# Fitting a nanobody to a DUF5666 domain-containing protein

This site on a DUF5666 domain-containing protein from Pseudomonadota poses a mixed chemical problem. Its strands offer hydrophobic side chains and backbone hydrogen-bonding groups, while its loops place acids beside bases. A binder has to cover nonpolar surface while finding partners for the polar groups it takes away from water.

Target sequence: MAASLAVLMAAPAGAHHSAAQFDFSTPVTLTGKVKRIRMANPHMRLVLEITDDKRGTRDVEFEGHSLNNFYRSGWRPDMIKVGDRIELRVAPRRDGEDGGYVTGVKTADGQEFGTGTTQRDAESGR

Starting nanobody sequence: QVQLQESGGGLVQPGGSLRLSCAASGSISSINSMGWYRQTPGNQRELVATIESFSGTNYADSLKGRFTISRENAENTVYLQMNSLKPEDTAIYYCKYTYNYLRGGPYDYWGQGTQVTVSS

Predicted complex (target, then binder):
């Protein structure tokens, strides 16, 4: 189950996400087909269709840095489109569930951006 | 299910070259690394080279300059170019994927191996 709430300093009682839920020390690489992308501040969202031997094919939502951060890293509109097969570097969830925080993107033609994201950066929402 | 198919092995004279390839069957979505290992009788498999999308390549020190690992973009195929082959390079060469997104991992997937023989 993917959670999609932004991290806020004064979160309402109930549900929220913080960067502490992600393991930035043990990033992993994923390849998948883009199902949805929403570039926004303070966090972008990306849904990939992923397939593996253990859990099969499924849609997984990932959280990433802000639209502004990705733009500064070289991202431009239409570099990632629904249907594209891309590679992600992610900080996986510590609880082992689907999801993670994007720390890098590589497109099929080899363009790379978003790299260098740290836990501190993720916590700031910047 | 992930299955790996190796090809390109064979018999070659000292000083010769071979190119190995390893292709994963089916669609796989999570690969931490792909690589090559080799094994001689009575010994453990030893690292030859690895390649990762964001971390580049790594080689066993004794092989640098003679062997080159590469991959096709957007495909799960990895290659090993072996040049200036010597009799001590004779071994079974294995392809390996590592998948570590899921709890309980990492999960290693190995090919069946391809024989490389370097002899006069």
């Amino acid at each position: 189950m993917a959670a999609s709430l932004a991290v806020l300093m004064a979160a309402p009682a109930g549900a929220h996400h913080s960067a502490a839920q992600f393991d930035f020390s043990t990033p992993v690489t994923l390849t998948g087909k883009v199902k949805r992308i929403r570039m926004a501040n303070p966090h972008m969202r990306l849904v990939l269709e992923i397939t593996d031997d253990k859990r099969g094919t499924r849609d997984v939502e990932f959280e990433g840095h802000s639209l502004n951060n990705f733009y500064r890293s070289g991202w431009r509109p239409d570099m990632i489109k629904v249907g594209d097969r891309i590679e992600l570097r992610v900080a996986p969830r510590r609880d082992g569930e689907d999801g993670g925080y994007v720390t890098g993107v590589k497109t099929a033609d080899g363009q790379e951006f978003g790299t260098g994201t740290t836990q501190r950066d993720a916590e700031s929402g910047r | 299910q992930v299955q790996l198919q190796e090809s390109g092995g064979g018999l070659v004279q000292p000083g010769g070259s071979l190119r190995l390839s390893c292709a994963a069957s089916g669609s796989i979505s999570s690969i931490n690394s792909m690589g090559w290992y080799r094994q001689t009788p009575g010994n453990q498999r030893e690292l030859v080279a690895t390649i990762e999308s964001f971390s580049g390549t790594n080689y066993a020190d004794s092989l640098k300059g003679r062997f080159t690992i590469s991959r096709e973009n957007a495909e799960n195929t990895v290659y090993l170019q072996m040049n200036s082959l010597k009799p001590e390079d004779t071994a079974i060469y294995y392809c390996k994927y590592t998948y570590n997104y899921l709890r309980g991992g990492p999960y290693d997937y190995w090919g069946q191996g391809t024989q490389v023989t370097v002899s006069s």

All structures and binding outcomes here come from a model's predictions, not from measurement. Numbering runs sequentially along each chain, without an antibody scheme. Each variant is built on and compared with the baseline, the best design so far, and all changes are in the binder.

## 1. p.Ser29Pro/p.Phe54Tyr

The p.Ser29Pro/p.Phe54Tyr change seems to hurt predicted binding greatly. In the baseline, CDR1 Ser29 hydrogen-bonds to the backbone of target Thr31 and Thr51, and CDR2 Phe54 lies against a broad patch including target Leu88, Arg89 and Val105. Proline lacks serine's hydroxyl and backbone NH, and tyrosine adds a hydroxyl that needs room. Either could be responsible, since the variant has no reliable pose to inspect.

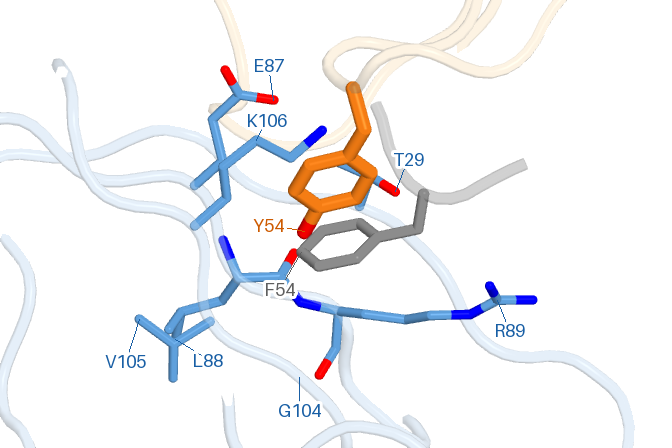
Binder p.Phe54Tyr, overlaid on the baseline pose near target Thr29, Leu88 and Arg89, with the old side chain gray, the new one orange and target residues blue. The close-ups each come from a single predicted structure, whose polar contacts are dashed; a bond that most other predictions lack is treated as absent in the text.

## 2. p.Ile28Val/p.Tyr101His

The binder bearing p.Ile28Val/p.Tyr101His underperforms the baseline in the prediction. Binder position 28 only grazes target Thr51 with either side chain. CDR3 Tyr101 rests on target Val28, Leu30, Ile50 and Phe62 and hydrogen-bonds to Asp98 and the Gly99 backbone. The smaller, more polar histidine lies against target Asp52 and Lys54 instead, and binder Tyr99 loses its hold on Asp52. Leaving the hydrophobic patch is a likely cost, although neither change is isolated.

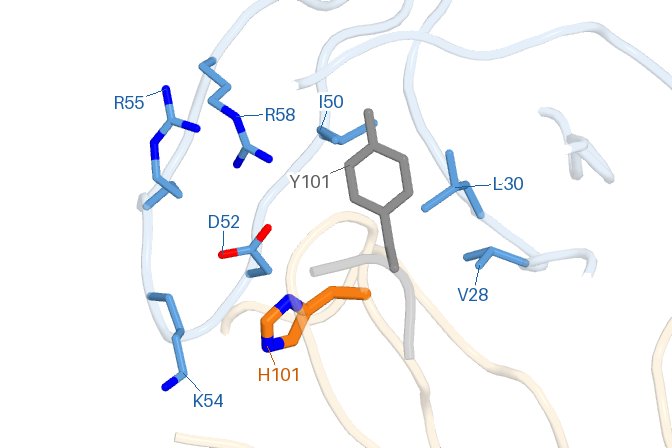
Binder p.Tyr101His with target Val28, Leu30, Ile50, Asp52 and Lys54.

## 3. p.Tyr99Arg

It seems that p.Tyr99Arg, when placed in the baseline, is unfavorable to predicted binding. CDR3 Tyr99 lies against target Asp52 and hydrogen-bonds to it, whereas arginine forms a salt bridge with neighboring Asp53. Some packing appears elsewhere, but binder Ser29 loses contacts with target Thr31, Ile50 and Thr51. The charge pair apparently fails to repay these losses.

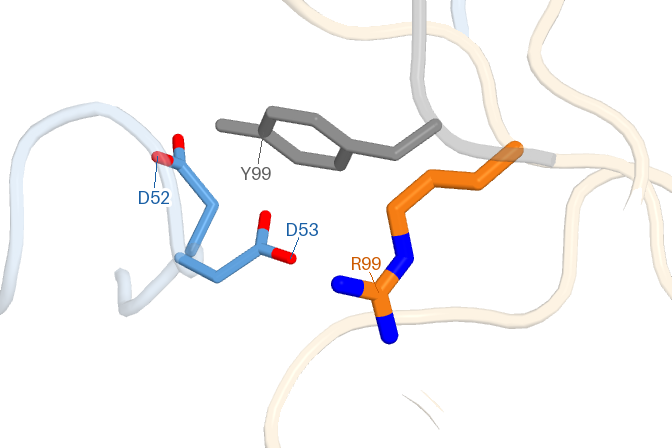
Binder p.Tyr99Arg beside target Asp52 and Asp53.

## 4. p.Ile31Ser/p.Asn100His

The p.Ile31Ser/p.Asn100His change is predicted to hurt badly. CDR1 Ile31 pairs its backbone with that of target Thr29, and CDR3 Asn100 touches target Val28. The variant cannot be placed with confidence. Lost hydrophobic bulk at position 31 and an added ring at 100 are both possible causes.

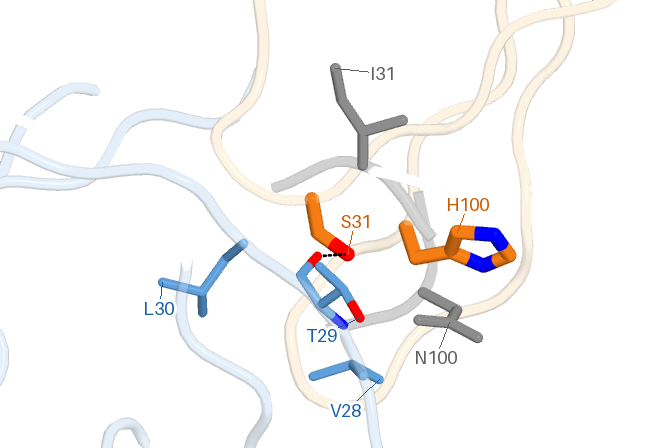
Binder p.Ile31Ser/p.Asn100His near target Val28, Thr29 and Leu30.

## 5. p.Tyr99Lys

The binder bearing p.Tyr99Lys is predicted to underperform the baseline. Like arginine, lysine trades the contacts with target Asp52 for a salt bridge to Asp53. The pose shifts, and binder Ser30 takes over from Ser29 at target Thr31 and Ile50. Together, the two basic replacements suggest that tyrosine's fit matters more than charge complementarity at this acidic spot.

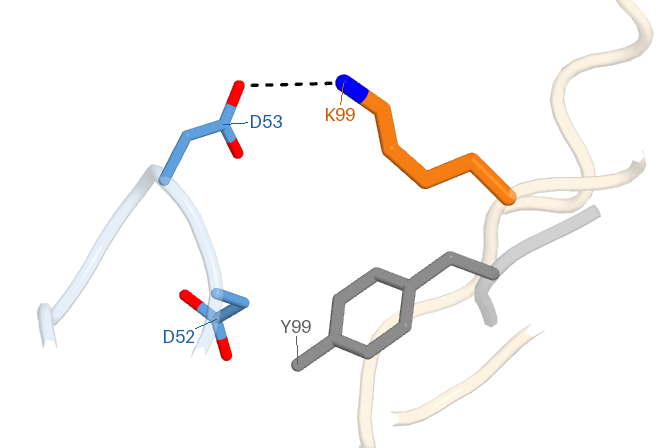
Binder p.Tyr99Lys beside target Asp52 and Asp53.

## 6. p.Phe54Glu/p.Tyr99Arg

Placed in the baseline, p.Phe54Glu/p.Tyr99Arg seems highly unfavorable to modelled binding. No dependable pose emerges. Binder Arg99 alone does less harm, which implicates Glu54 in the further drop. A carboxylate is costly to bury and probably cannot replace the ring's packing, and target Glu87 and Glu112 may repel it despite nearby Arg89 and Lys106.

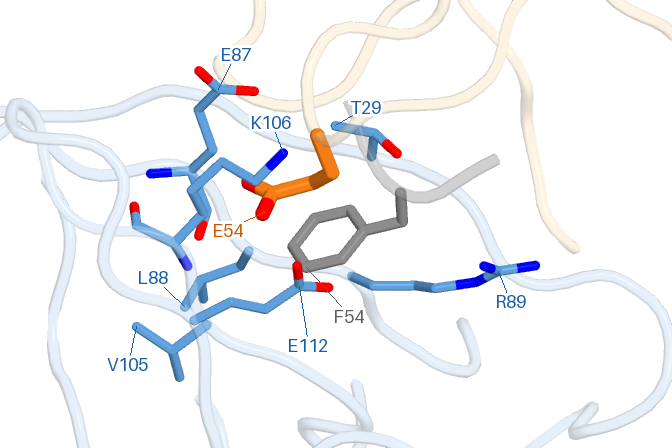
Binder p.Phe54Glu, overlaid on the baseline pose near target Glu87, Arg89, Lys106 and Glu112.

## 7. p.Ile31Asp

The p.Ile31Asp change seems to hurt predicted binding severely. Binder Ile31 bonds to target Thr29 through its backbone, which aspartate could also do, so that contact does not explain why the pose becomes uncertain. Perhaps the hydrophobic side chain helps hold CDR1 in shape.

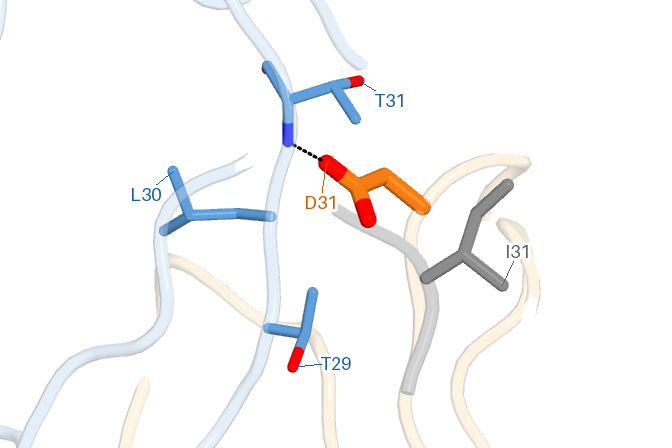
Binder p.Ile31Asp near target Thr29, Leu30 and Thr31.

## 8. p.Phe54Trp/p.Tyr101Trp

The binder bearing p.Phe54Trp/p.Tyr101Trp falls below the baseline in the model. Both larger rings keep much of the original packing. However, binder Trp54 loses target Glu87 and Glu112, binder Trp101 lacks the hydrogen bonds to target Asp98 and Gly99, and binder Tyr99 loses its bond to target Asp52. Aromatic character alone appears insufficient, though the cost cannot be divided between the changes.

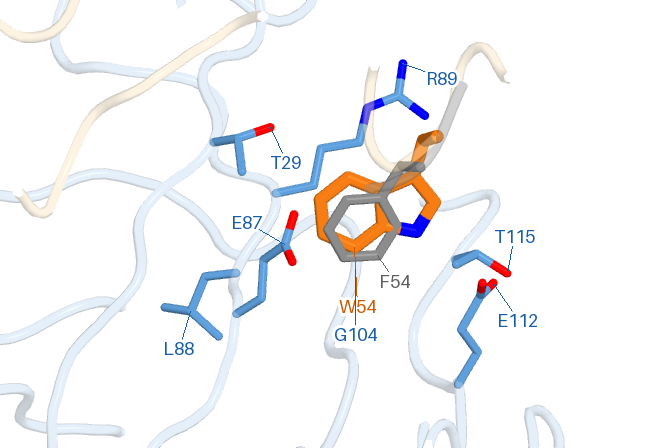
Binder p.Phe54Trp with target Glu87, Leu88, Arg89 and Glu112.

## 9. p.Arg103Lys

It seems that p.Arg103Lys, when placed in the baseline, is favorable to predicted binding. CDR3 Arg103 forms a salt bridge with target Glu97, while lysine settles against target Gly96. Binder Ser27 gains a backbone hydrogen bond with target Asp53, and binder Phe54 loses touch with target Thr115. The charge is unchanged, so the slimmer side chain may simply fit this loop better. This variant becomes the baseline.

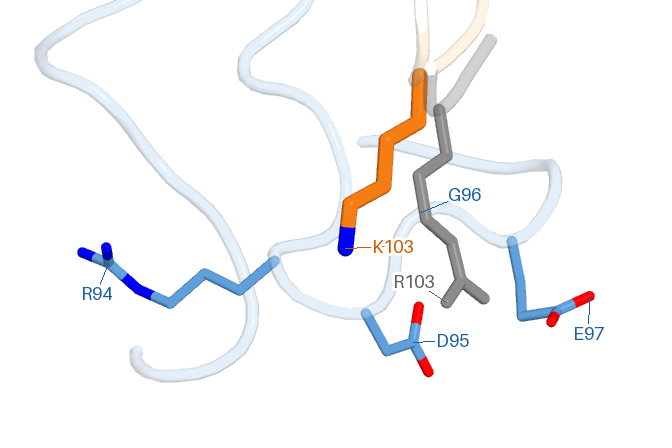
Binder p.Arg103Lys beside target Arg94, Asp95, Gly96 and Glu97.

## 10. p.Tyr101Phe/p.Lys103Arg

The p.Tyr101Phe/p.Lys103Arg change seems to hurt computed binding. Binder Phe101 still covers target Leu30, Ile50 and Phe62, but has no hydroxyl to bond with Asp98 and Gly99. Binder Arg103 returns to target Glu97, and binder Ser27 loses its new backbone bond. Restoring arginine undoes the previous gain, so the hydroxyl's own worth remains unclear.

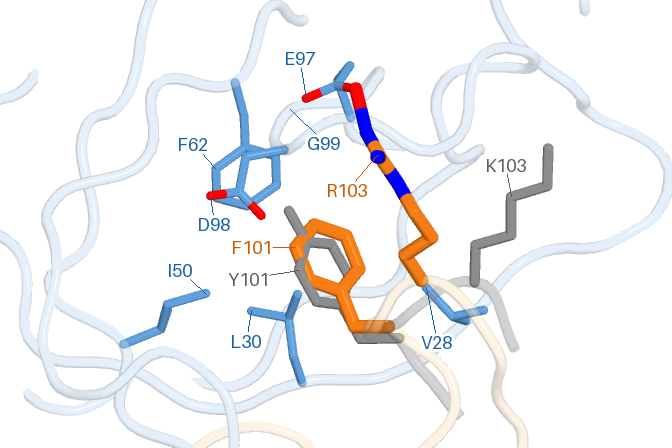
Binder p.Tyr101Phe/p.Lys103Arg with target Leu30, Phe62, Glu97, Asp98 and Gly99.

## 11. p.Phe54Tyr/p.Tyr101Leu

The binder bearing p.Phe54Tyr/p.Tyr101Leu is predicted to fall far short of the baseline. Its placement is unresolved. Leucine removes the ring and hydroxyl that join the target's hydrophobic patch to Asp98, while binder Tyr54 adds a polar group near target Leu88 and Val105. Both variants containing Tyr54 fare very poorly, but each carries a second change.

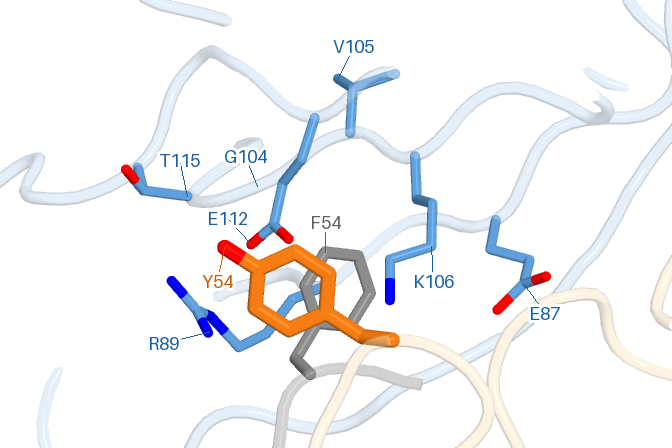
Binder p.Phe54Tyr, overlaid on the baseline pose near target Glu87, Arg89, Val105 and Lys106.

## 12. p.Lys103Thr

In the baseline, p.Lys103Thr seems unfavorable to predicted binding. Threonine touches target Arg55 instead of Gly96, and the pose shifts. Binder Tyr101 leaves target Leu30 and meets Asp52 and Asp53, while binder Tyr99 loses its hydrogen bond to Asp52. A short, neutral side chain may be unable to anchor CDR3 as lysine does.

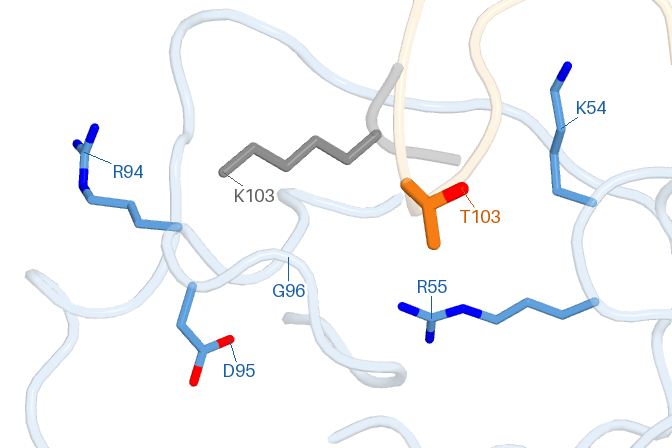
Binder p.Lys103Thr with target Lys54, Arg55, Arg94 and Gly96.

## 13. p.Tyr101Ile

The p.Tyr101Ile change is predicted to hurt. Isoleucine gives up target Leu30, Ile50, Phe62 and Val90, along with tyrosine's hydrogen bonds, and lies against Asp52, Lys54 and Arg55. Binder Leu102 reaches target Leu30 instead. This lone change suggests that hydrophobicity is not enough without tyrosine's reach, flat ring or polar tip.

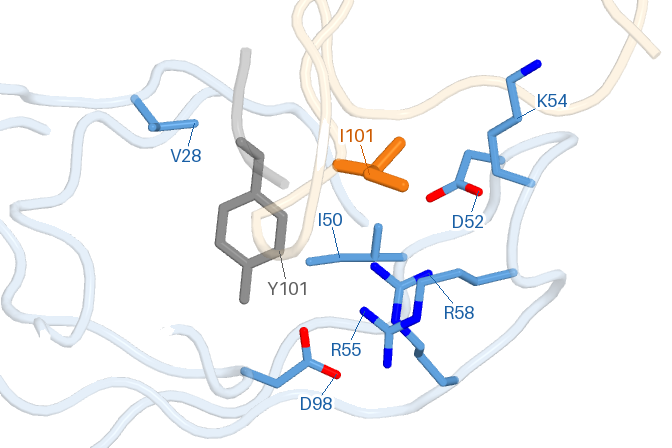
Binder p.Tyr101Ile with target Ile50, Asp52, Lys54, Arg55 and Asp98.

## 14. p.Ser29Arg/p.Asn100Leu

The binder bearing p.Ser29Arg/p.Asn100Leu greatly underperforms the baseline in the prediction. The model finds no convincing arrangement. Arginine may be too bulky where binder Ser29 bonds to the backbone of target Thr31 and Thr51, but leucine could also disturb the fit of binder position 100 against target Val28.

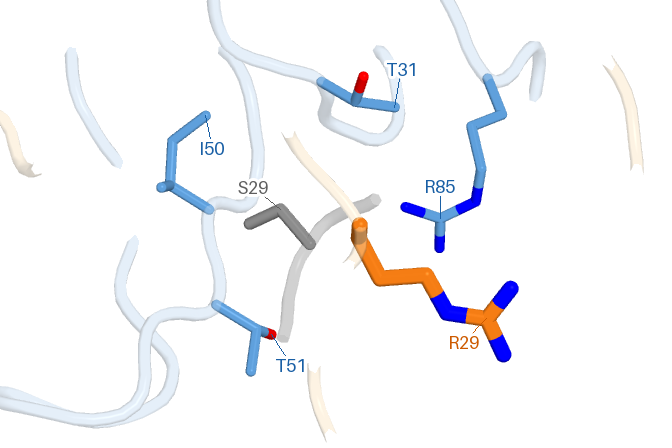
Binder p.Ser29Arg near target Thr31, Ile50, Thr51 and Arg85.

## 15. p.Asn100Ser/p.Gly104Ser

It seems that p.Asn100Ser/p.Gly104Ser, when placed in the baseline, favors modelled binding. Binder Ser100 touches target Val28 as asparagine does, and binder position 104 has no lasting target contact before or after. Binder Ala74 and Leu102 lose touch with target Ala108 and Asp52, respectively. These contacts do not explain the gain, though either serine might influence the shape of CDR3. Both join Lys103 in the baseline.

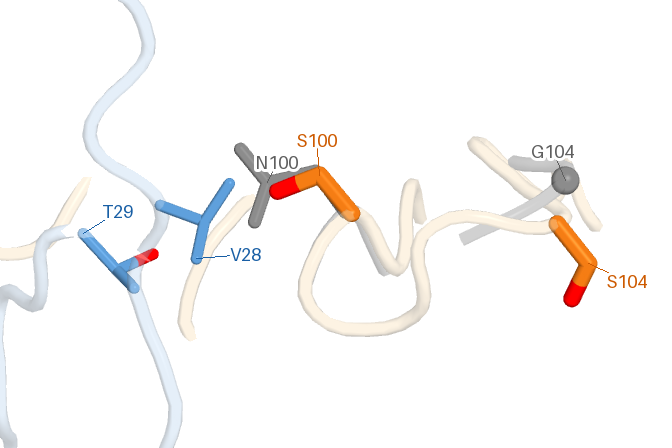
Binder p.Asn100Ser/p.Gly104Ser with target Val28 and Thr29.

## 16. p.Lys103Gly

The p.Lys103Gly change seems to hurt predicted binding sharply. In this baseline, binder Lys103 rests on target Gly96 and hydrogen-bonds to the Arg94 backbone. Glycine loses the bond and only brushes Gly96. The pose shifts, and binder Val2 and Ser27 lose contacts with target Asp53. Removing the side chain probably frees the loop and makes it more flexible.

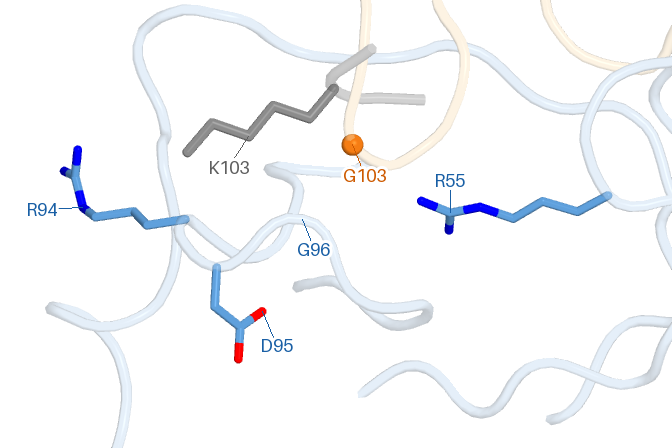
Binder p.Lys103Gly with target Arg55, Arg94, Asp95 and Gly96.

## 17. p.Ser100Glu/p.Tyr107Asp

The binder bearing p.Ser100Glu/p.Tyr107Asp is predicted to perform far below the baseline. Binder Glu100 scarcely reaches target Val28, and binder Asp107 replaces ring packing against target Lys54 with a salt bridge. CDR1 contacts rearrange, including loss of the Ser27 bond to target Asp53. Drawing either acid out of water may cost more than the new charge pair returns.

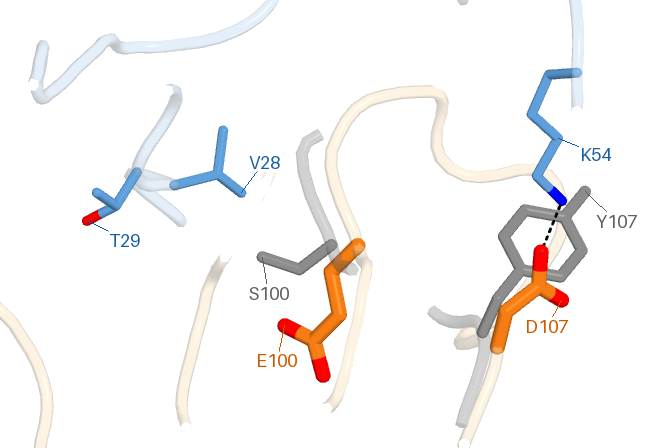
Binder p.Ser100Glu/p.Tyr107Asp with target Val28, Thr29 and Lys54.

## What this target wants from a binder

The best design is variant 15, carrying p.Asn100Ser/p.Arg103Lys/p.Gly104Ser. Its predicted binding is far better than the starting nanobody's, and its interface is modelled with moderate confidence.

Final sequence: QVQLQESGGGLVQPGGSLRLSCAASGSISSINSMGWYRQTPGNQRELVATIESFSGTNYADSLKGRFTISRENAENTVYLQMNSLKPEDTAIYYCKYTYSYLKSGPYDYWGQGTQVTVSS

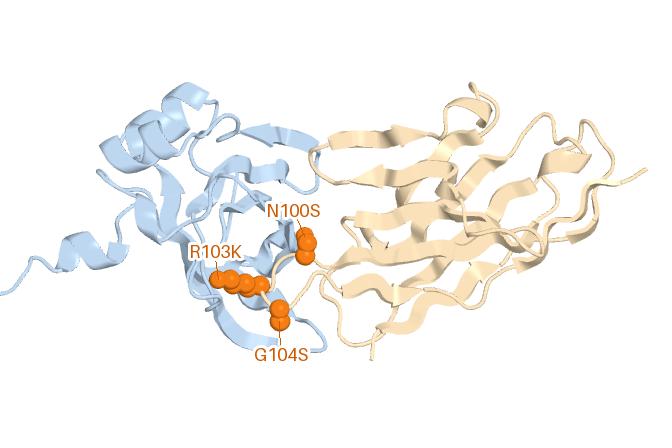
The final complex, with the target pale blue, the binder pale orange and side chains that differ from the start as orange spheres.

The predictions favor three aromatic anchors on the binder: Phe54 on the patch around target Leu88 and Val105, Tyr99 against target Asp52, and Tyr101 reaching across target Leu30, Ile50 and Phe62 to Asp98. Single changes support both tyrosines, whereas the case for Phe54 rests on paired ones. In CDR1, they favor hydrophobic Ile31 and, less certainly, a small hydrogen-bonding Ser29 beside the target backbone. In CDR3, lysine at 103 beats arginine, threonine and glycine, and serines at 100 and 104 are favored as a pair.

They argue against acid at binder position 31 and probably 54, bases at 99, and a shortened side chain at 103. Above all, they disfavor trading a well-seated ring for a salt bridge, since every variant that makes this exchange falls behind its baseline.